User: The target is the bacterial putative septation protein SpoVG: MKITDVKVFLRESNQLKAFVNIVIDDAFIIRNIKVIEGENGLFIAMPSRRLSSGEYRDIAHPINTETRNYIEQTIIEKYKEVLKEALDAAESSEEAKHSYDEEE
The starting nanobody is: QVQLQESGGGLVQAGGSLRLSCAASGHKLSDSASGWFRQAPGKEREFVGAIFGSVDITSYADSVKDRFTISRDNAKNTVYLEMNNLKPEDTAVYYCAARKYDRFNVRRVSRYNYWGQGTQVTVSS

The two are predicted to dock like this:
């Protein structure tokens, strides 16, 4: 199993750092993965639904440690890349530059 | 009460190196973006570089990229600026700054909540 694309959507919050979509083997997509800051650093949360008991259950998740680590490290690495790009693109002047490409 | 204290400034010859330190109290530097700004005589305070709080991702002004490095020691609650290959145009008062929260606009002076008193760096030719 190979992750063939990672798309990161950054969030400015204390705990929820990003939403992430991954494509597996150019054939299967998992949406709505989260990057979360915990006490011991960043971790990922797989997409889940809320049960009638109030508990959450993952609807897609890795079933072995090797796959869990692979998915997590791939996502966190891409998150750091995207964050770096956002920080480098941040405007330093009080009169911000415009993007004339922003449509929708 | 938040306090930031810079140290390590001084006189250095062109091509030399200096390391600035900024010790913080009353605020954890790992909770938010922090970094360095500088002000040369007759000029506005300008961005030098910053480090994001939640991860050790850094961003630098183009004029100092590849010569300056920011790091943070969370155990000492201290952020550092390692300056290499210094040039006379790097002469300025260097200020440590920290934000209350991690935000992407790390380059804007007006967005920083906490400031040190500054330390003089002078680079002679």
């Amino acid at each position: 199993m190979k992750i063939t694309d990672v798309k990161v959507f950054l969030r400015e919050s204390n705990q929820l750092k990003a939403f992430v979509n991954i494509v597996i083997d150019d054939a299967f997509i998992i949406r709505n993965i989260k990057v979360i800051e915990g006490e011991n650093g960043l971790f990922i949360a797989m997409p889940s639904r809320r049960l009638s008991s109030g508990e959450y259950r993952d609807i897609a998740h890795p079933i072995n440690t090797e796959t869990r680590n692979y998915i997590e490290q791939t996502i966190i690495e891409k998150y750091k890349e995207v964050l770096k790009e956002a920080l480098d693109a941040a405007e330093s002047s009080e009169e911000a530059k415009h993007s004339y490409d922003e449509e929708e | 009460q938040v306090q930031l204290q810079e140290s390590g400034g001084g006189l250095v010859q062109a091509g030399g190196s200096l390391r600035l330190s900024c010790a913080a109290s009353g605020h954890k530097l790992s909770d938010s973006a922090s970094g360095w700004f500088r002000q040369a005589p007759g000029k506005e305070r300008e961005f030098v570089g910053a480090i994001f709080g939640s991860v050790d991702i850094t961003s630098y002004a183009d004029s100092v990229k590849d010569r300056f490095t920011i790091s943070r020691d969370n155990a000492k609650n201290t952020v550092y600026l390692e300056m290499n290959n210094l040039k006379p145009e790097d002469t300025a008062v260097y200020y440590c700054a920290a934000r209350k929260y991690d935000r992407f606009n790390v380059r804007r002076v007006s967005r920083y909540n906490y400031w040190g008193q500054g330390t003089q760096v002078t680079v002679s030719s």
Where do they meet?

Model: The nanobody's CDR2 and CDR3 loops face the target's helix around Leu83 and Leu87, its loop around Glu12 and its acidic tail. Numbering is sequential along each chain, not by an antibody scheme. Every structure and binding outcome here is computed, and none is measured.

User: In the first round, does threonine in place of the binder's Asp31 give the target a stronger partner?

Model: No, the prediction is an equivalent one. Neither residue at this CDR1 position touches the target steadily, so the starting sequence remains the working design.

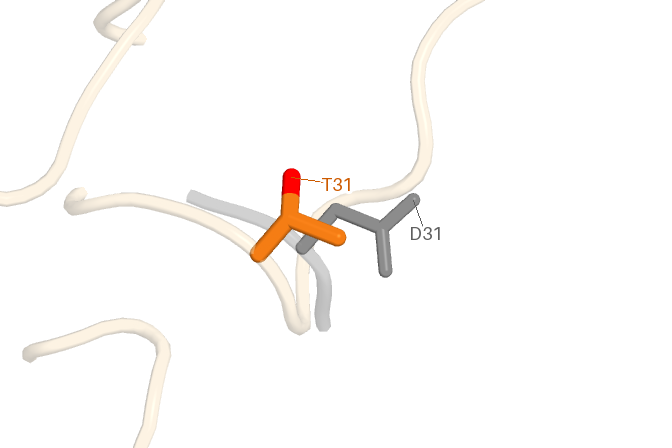
Threonine in place of Asp31, with no target residue near enough to draw; close-ups show old side chains gray, new ones orange and target residues blue. Each close-up shows one of several predicted models, with close polar atoms joined by dashes; the text goes by what most predictions agree on, which may be fewer bonds.

User: Would valine in place of Ile57 strengthen the binder's grip?

Model: Yes, it strengthens predicted binding and is carried forward. In CDR2, isoleucine rests against the target's Lys80, Leu83, Lys84 and Leu87. Valine gives up Leu87, while the binder's Val55 reaches target Lys80 and its Tyr101 reaches target Asn14 and Glu104. One carbon fewer may let the loops settle closer.

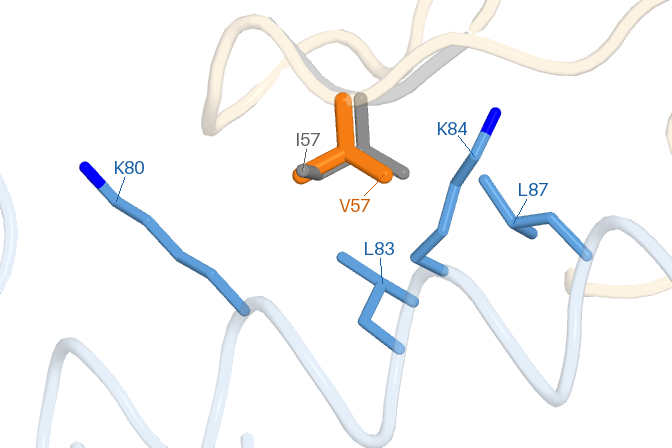
Valine in place of Ile57, with target Lys80, Leu83, Lys84 and Leu87.

User: Should I worry about glutamine in place of Thr58, with histidines in place of Phe104 and Arg111?

Model: Yes, binding is predicted to worsen greatly, with no reliable pose. Previously, Thr58's backbone hydrogen-bonds to target Lys84, Phe104 lies against target Leu10, Glu12, Leu83 and Leu87, and Arg111 grazes the tail. Polar histidine may suit those leucines poorly, but the three mutations cannot be separated.

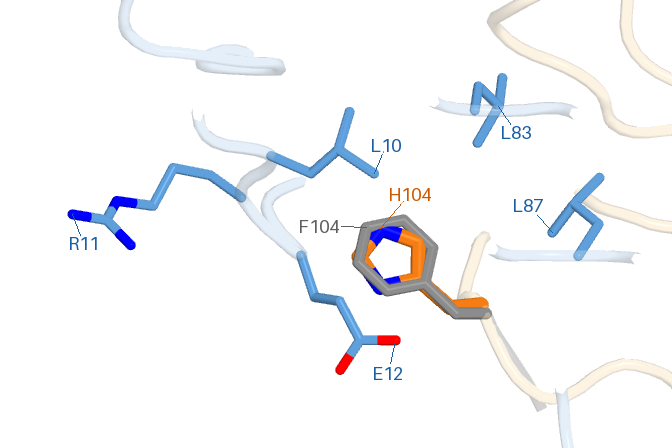
Histidine in place of Phe104, laid onto the earlier pose, with target Leu10, Glu12, Leu83 and Leu87.

User: How does tyrosine in place of Val57, with asparagine in place of Arg103, rank against the working design?

Model: Far below it in predicted binding, without a dependable pose. Val57 sits against the target helix, where a large ring could crowd it. Arg103's packing against target Glu12 is also at stake, so either mutation could be responsible.

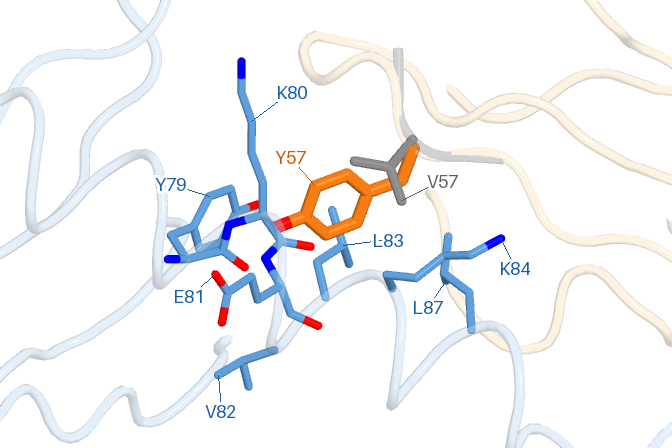
Tyrosine in place of Val57, laid onto the earlier pose, with target Lys80, Leu83 and Lys84.

User: What affinity change is expected from glutamine in place of Asn105?

Model: A predicted decrease. This CDR3 asparagine only brushes target Ala90, and glutamine adds faint contacts with Glu12 and Glu91. The binder's Arg107 loses target Ala90 and its Ser54 loses Glu37, suggesting that the longer side chain shifts the fit.

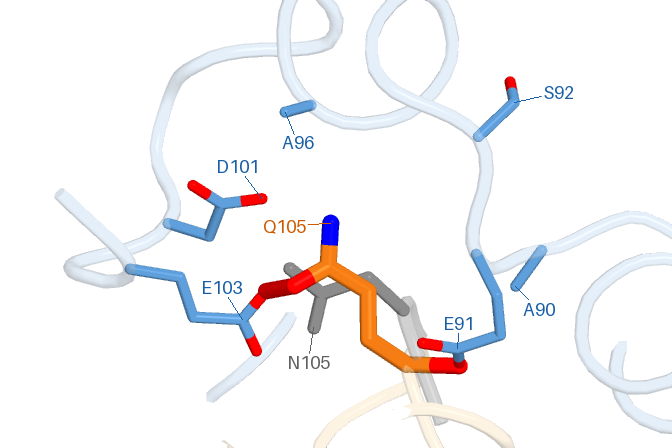
Glutamine in place of Asn105, with target Ala90, Glu91 and Ser92.

User: Does serine in place of Arg103 make a stronger partner?

Model: No, a weaker one in the model. Serine hydrogen-bonds to target Glu12 where arginine packs against it, and the binder's Tyr101 loses target Asn14. Here, the new bond apparently fails to repay the lost packing and positive charge.

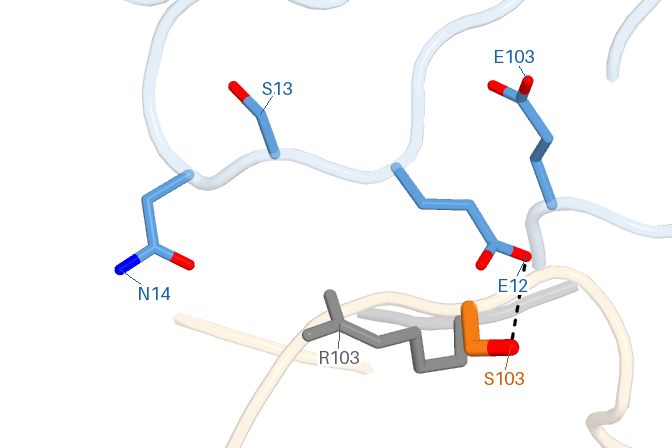
Serine in place of Arg103, with target Glu12, Ser13 and Asn14.

User: Would threonine in place of Asp31, tyrosine in place of Phe52 and glutamine in place of Asn105 tighten the grip?

Model: No, predicted binding stays roughly where it is. Tyrosine keeps phenylalanine's contacts with target Leu83 and Leu87, while Thr31 and Gln105 barely reach the target. The binder's Asp102 gains a backbone hydrogen bond to target Asn14, which may offset glutamine's cost. The working design stands.

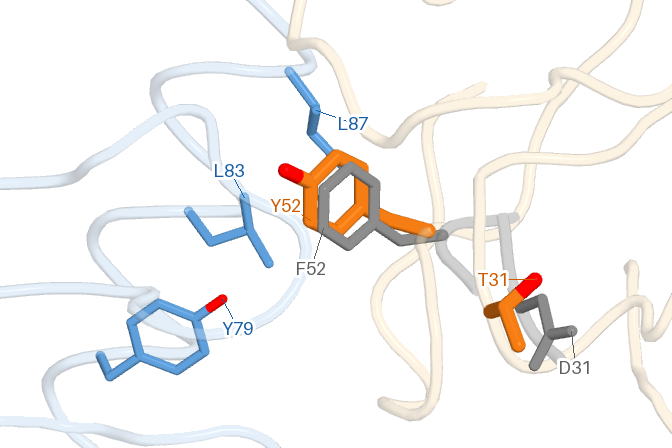
Tyrosine in place of Phe52 and threonine in place of Asp31, with target Tyr79, Leu83 and Leu87.

User: Might asparagine in place of Thr58, with arginine in place of Lys100, harm binding?

Model: Yes, it is predicted to worsen. Position 58 keeps its backbone bond to target Lys84, and neither residue at 100 makes steady contact. The binder's Tyr101 loses target Glu104, but the contacts explain little.

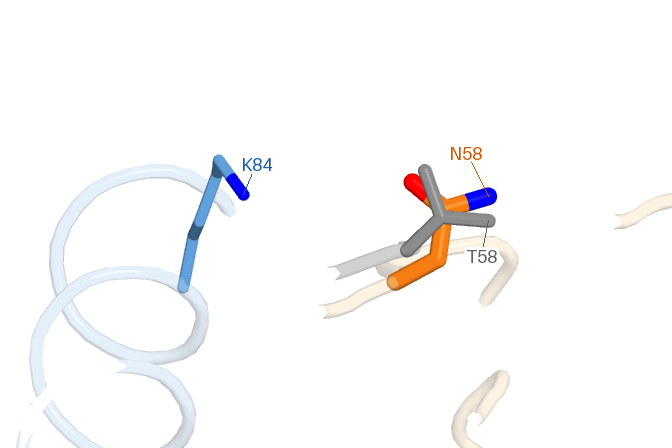
Asparagine in place of Thr58, with target Lys84.

User: Where does glycine in place of Arg103, with proline in place of Val106, rank?

Model: Far below the working design, the model says, and its pose is uncertain. Glycine removes the side chain lying against target Glu12, and proline constrains the backbone where valine meets target Leu87. Either could distort CDR3.

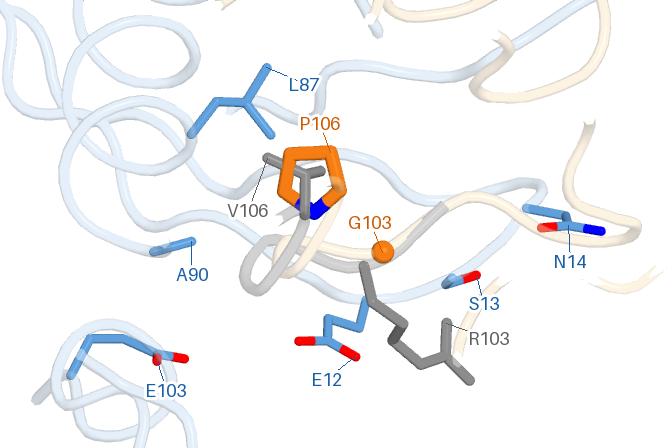
Glycine in place of Arg103 and proline in place of Val106, with target Glu12, Leu87 and Ala90.

User: How should affinity change with tyrosine in place of Phe52, methionine in place of Tyr101 and leucine in place of Phe104?

Model: No change to speak of is predicted. Tyr52 keeps both target leucines, while Met101 loses target Glu104 and only skims Asn14. Leu104 trades target Leu83 and Leu87 for Ala86 but retains Leu10 and the backbone bond to Glu12. A smaller hydrophobic residue seems workable in this combination.

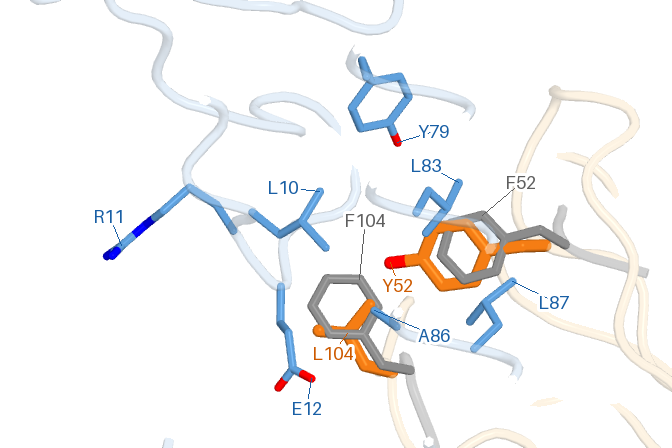
Leucine in place of Phe104 and tyrosine in place of Phe52, with target Leu10, Leu83, Ala86 and Leu87.

User: Do tyrosine in place of Phe52, phenylalanine in place of Tyr101 and tyrosine in place of Arg103 give a stronger partner?

Model: No, a computed equivalent. Tyr52 and Tyr103 preserve the old packing, and Phe101 shifts to target Glu12 and Ser13. New backbone bonds to target Asn14 may balance losses such as the binder's Phe104 leaving target Leu83.

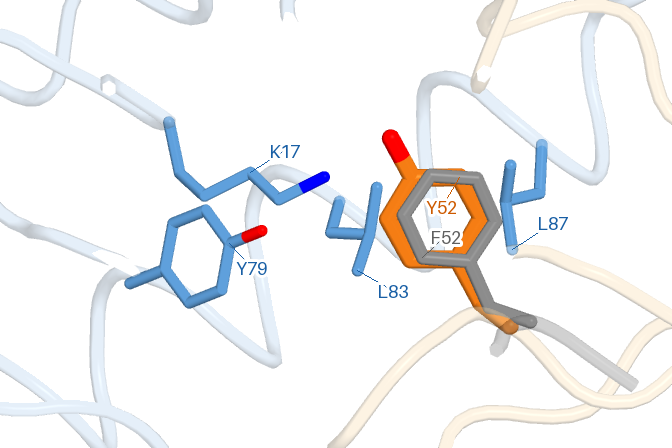
Tyrosine in place of Phe52, with target Lys17, Tyr79, Leu83 and Leu87.

User: Would glycine in place of Asn105 strengthen the grip?

Model: No, it sharply weakens the predicted grip, leaving no trustworthy pose. Asparagine hardly touches target Ala90, so lost contact explains little. More plausibly, flexible glycine loosens the turn between the binder's Phe104 and Val106.

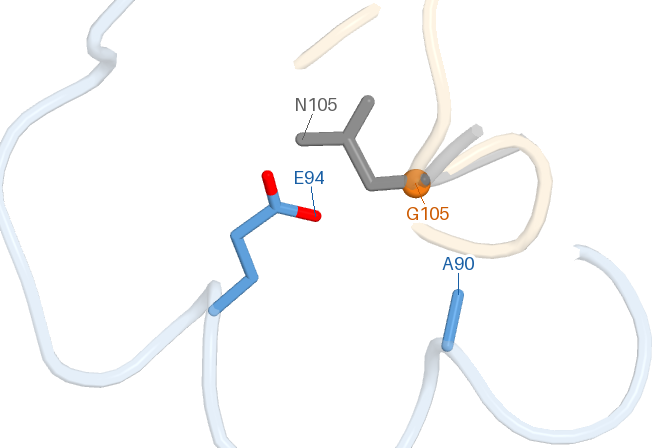
Glycine in place of Asn105, with target Ala90 and Glu94.

User: Should I fear tyrosine in place of Phe52, glycine in place of Ser54 and arginine in place of Tyr101?

Model: No, together they are predicted to enhance binding, and become the working design. Tyr52 holds the same leucines, Gly54 eases off target Glu37, and Arg101 loses target Asn14 and just reaches Glu104. A positive charge may suit the acidic tail, though no single mutation can take credit.

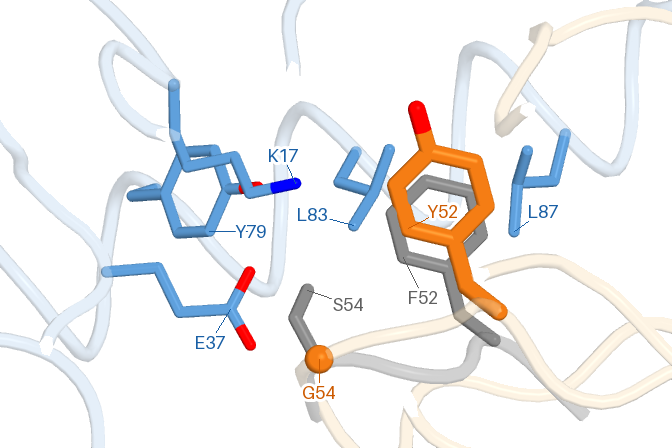
Tyrosine in place of Phe52 and glycine in place of Ser54, with target Glu37, Leu83 and Leu87.

User: How does threonine in place of Val55, with proline in place of Asp102, rank?

Model: Above the working design in predicted binding, so both stay. Position 55 exchanges target Lys80 for light contacts with Glu37, Leu42, Tyr79 and Leu83. Position 102 gives up a salt bridge to target Lys17 and rests against Ser13, while the binder's Phe104 gains target Arg11. Proline may steady CDR3, but its share is unknown.

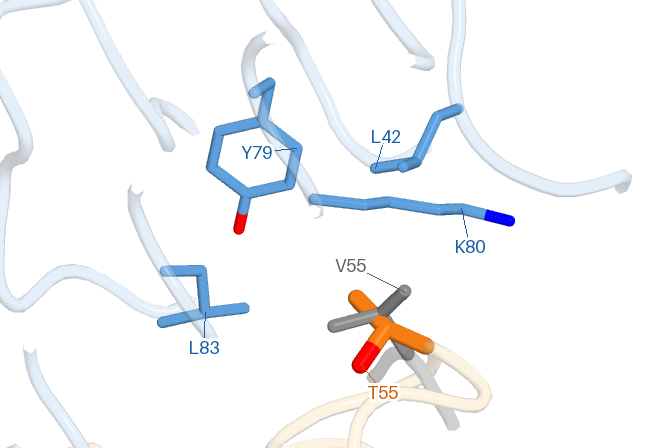
Threonine in place of Val55, with target Leu42, Tyr79, Lys80 and Leu83.

User: What is the expected affinity change for tyrosine in place of Phe104?

Model: A predicted decrease. Tyrosine keeps most contacts and hydrogen-bonds to the backbone of target Arg11 instead of packing against that residue. Burying a hydroxyl beside the target's leucines may cost more than the bond returns.

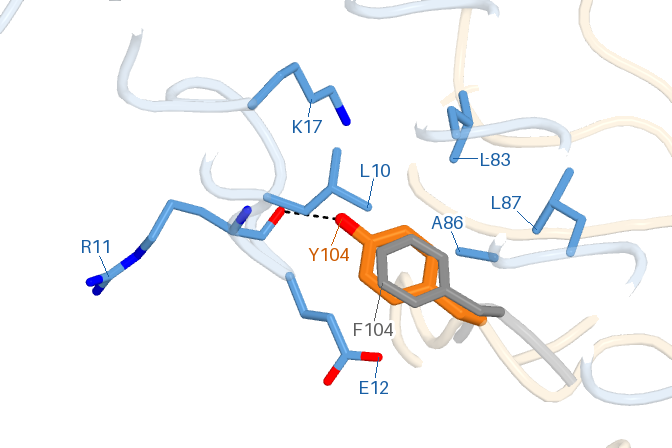
Tyrosine in place of Phe104, with target Leu10, Arg11, Leu83 and Leu87.

User: Does threonine in place of Asp31, with asparagine in place of Ala33, make a stronger partner?

Model: Yes, a stronger one by prediction, and both are kept. Position 31 moves from grazing target Asn14 to grazing Glu37, and 33 makes no steady contact. The effect looks indirect: the binder's Gly53 gains a backbone bond to target Lys17 and its Thr55 settles against Tyr79, although its Pro102 leaves Ser13.

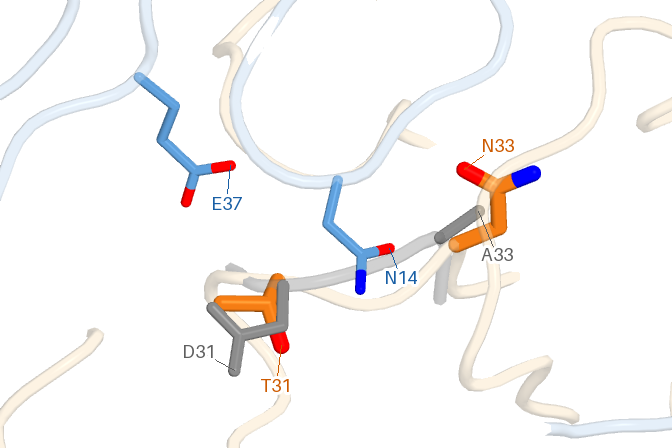
Threonine in place of Asp31 and asparagine in place of Ala33, with target Asn14 and Glu37.

User: Would aspartate in place of Lys100, with glycine in place of Asn105, improve the grip?

Model: No, the modelled grip is much weaker. Lysine lies against target Glu103, whereas aspartate would repel it and only brushes Asn14. Gly105 loses target Ala90, and the binder's Arg103 leaves Glu12. Glycine was damaging alone earlier, so the charge reversal's contribution is unclear.

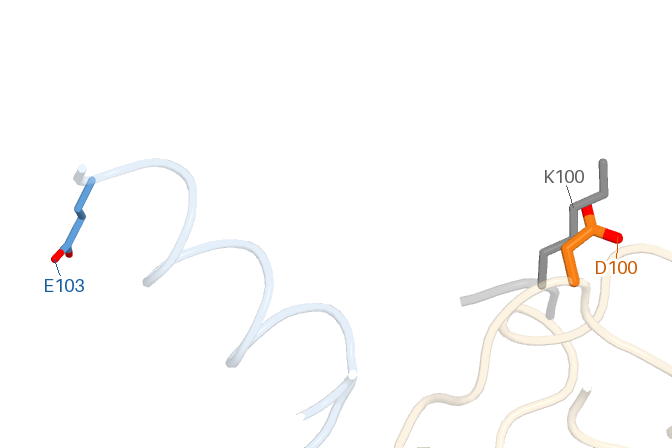
Aspartate in place of Lys100, with target Glu103.

User: Should I worry about asparagine in place of Ser34, serine in place of Arg103 and leucine in place of Phe104?

Model: No, they seem to leave predicted binding alone, and the working design stands. Position 34 makes no steady contact, Ser103 hydrogen-bonds to target Glu12, and Leu104 again swaps Leu83 and Leu87 for Ala86. Serine's earlier penalty is absent or offset here.

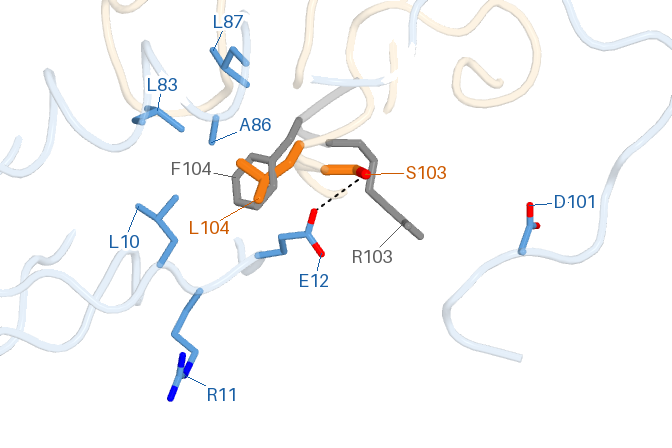
Leucine in place of Phe104 and serine in place of Arg103, with target Leu10, Glu12 and Ala86.

User: Which design comes out best overall?

Model: The one carrying Thr31, Asn33, Tyr52, Gly54, Thr55, Val57, Arg101 and Pro102. It has a confidently modelled interface and far better predicted binding than the start: QVQLQESGGGLVQAGGSLRLSCAASGHKLSTSNSGWFRQAPGKEREFVGAIYGGTDVTSYADSVKDRFTISRDNAKNTVYLEMNNLKPEDTAVYYCAARKRPRFNVRRVSRYNYWGQGTQVTVSS

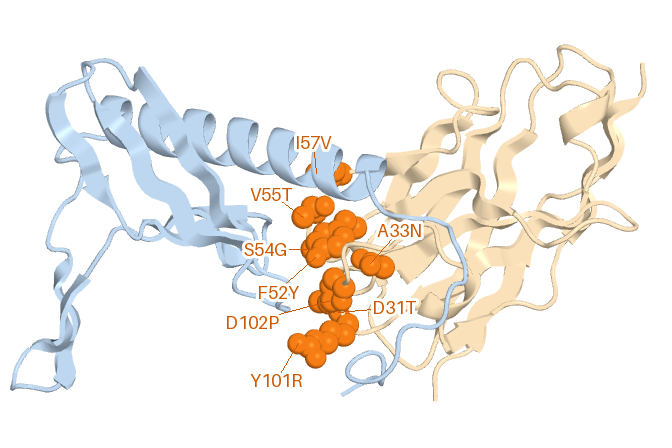
The final complex, target pale blue and binder pale orange, with side chains that differ from the start as orange spheres.

User: What does this target want from a binder?

Model: The predictions favor hydrophobic cover for the target's Leu10, Leu83 and Leu87: an aromatic ring at binder position 52, compact valines at 57 and 106, and phenylalanine at 104, where leucine passes in combinations.

Around that core, they favor hydrogen bonds from the binder's Gly53, Thr58 and Ser59 to target Lys17, Lys84 and Asp88, respectively, and from its Ser110 to target Glu94. Charges are complementary: the binder's Arg101, Arg107 and Arg111 pair with target Glu104, Asp88 and Asp101, and its Asp56 with target Lys80.

They favor keeping the binder's Asn105 and a long side chain at 103, and avoiding glycine at 105 and tyrosine at 104. Bulk at 57, aspartate at 100, histidine at 104 and proline at 106 are also suspect, though each appears only alongside other mutations.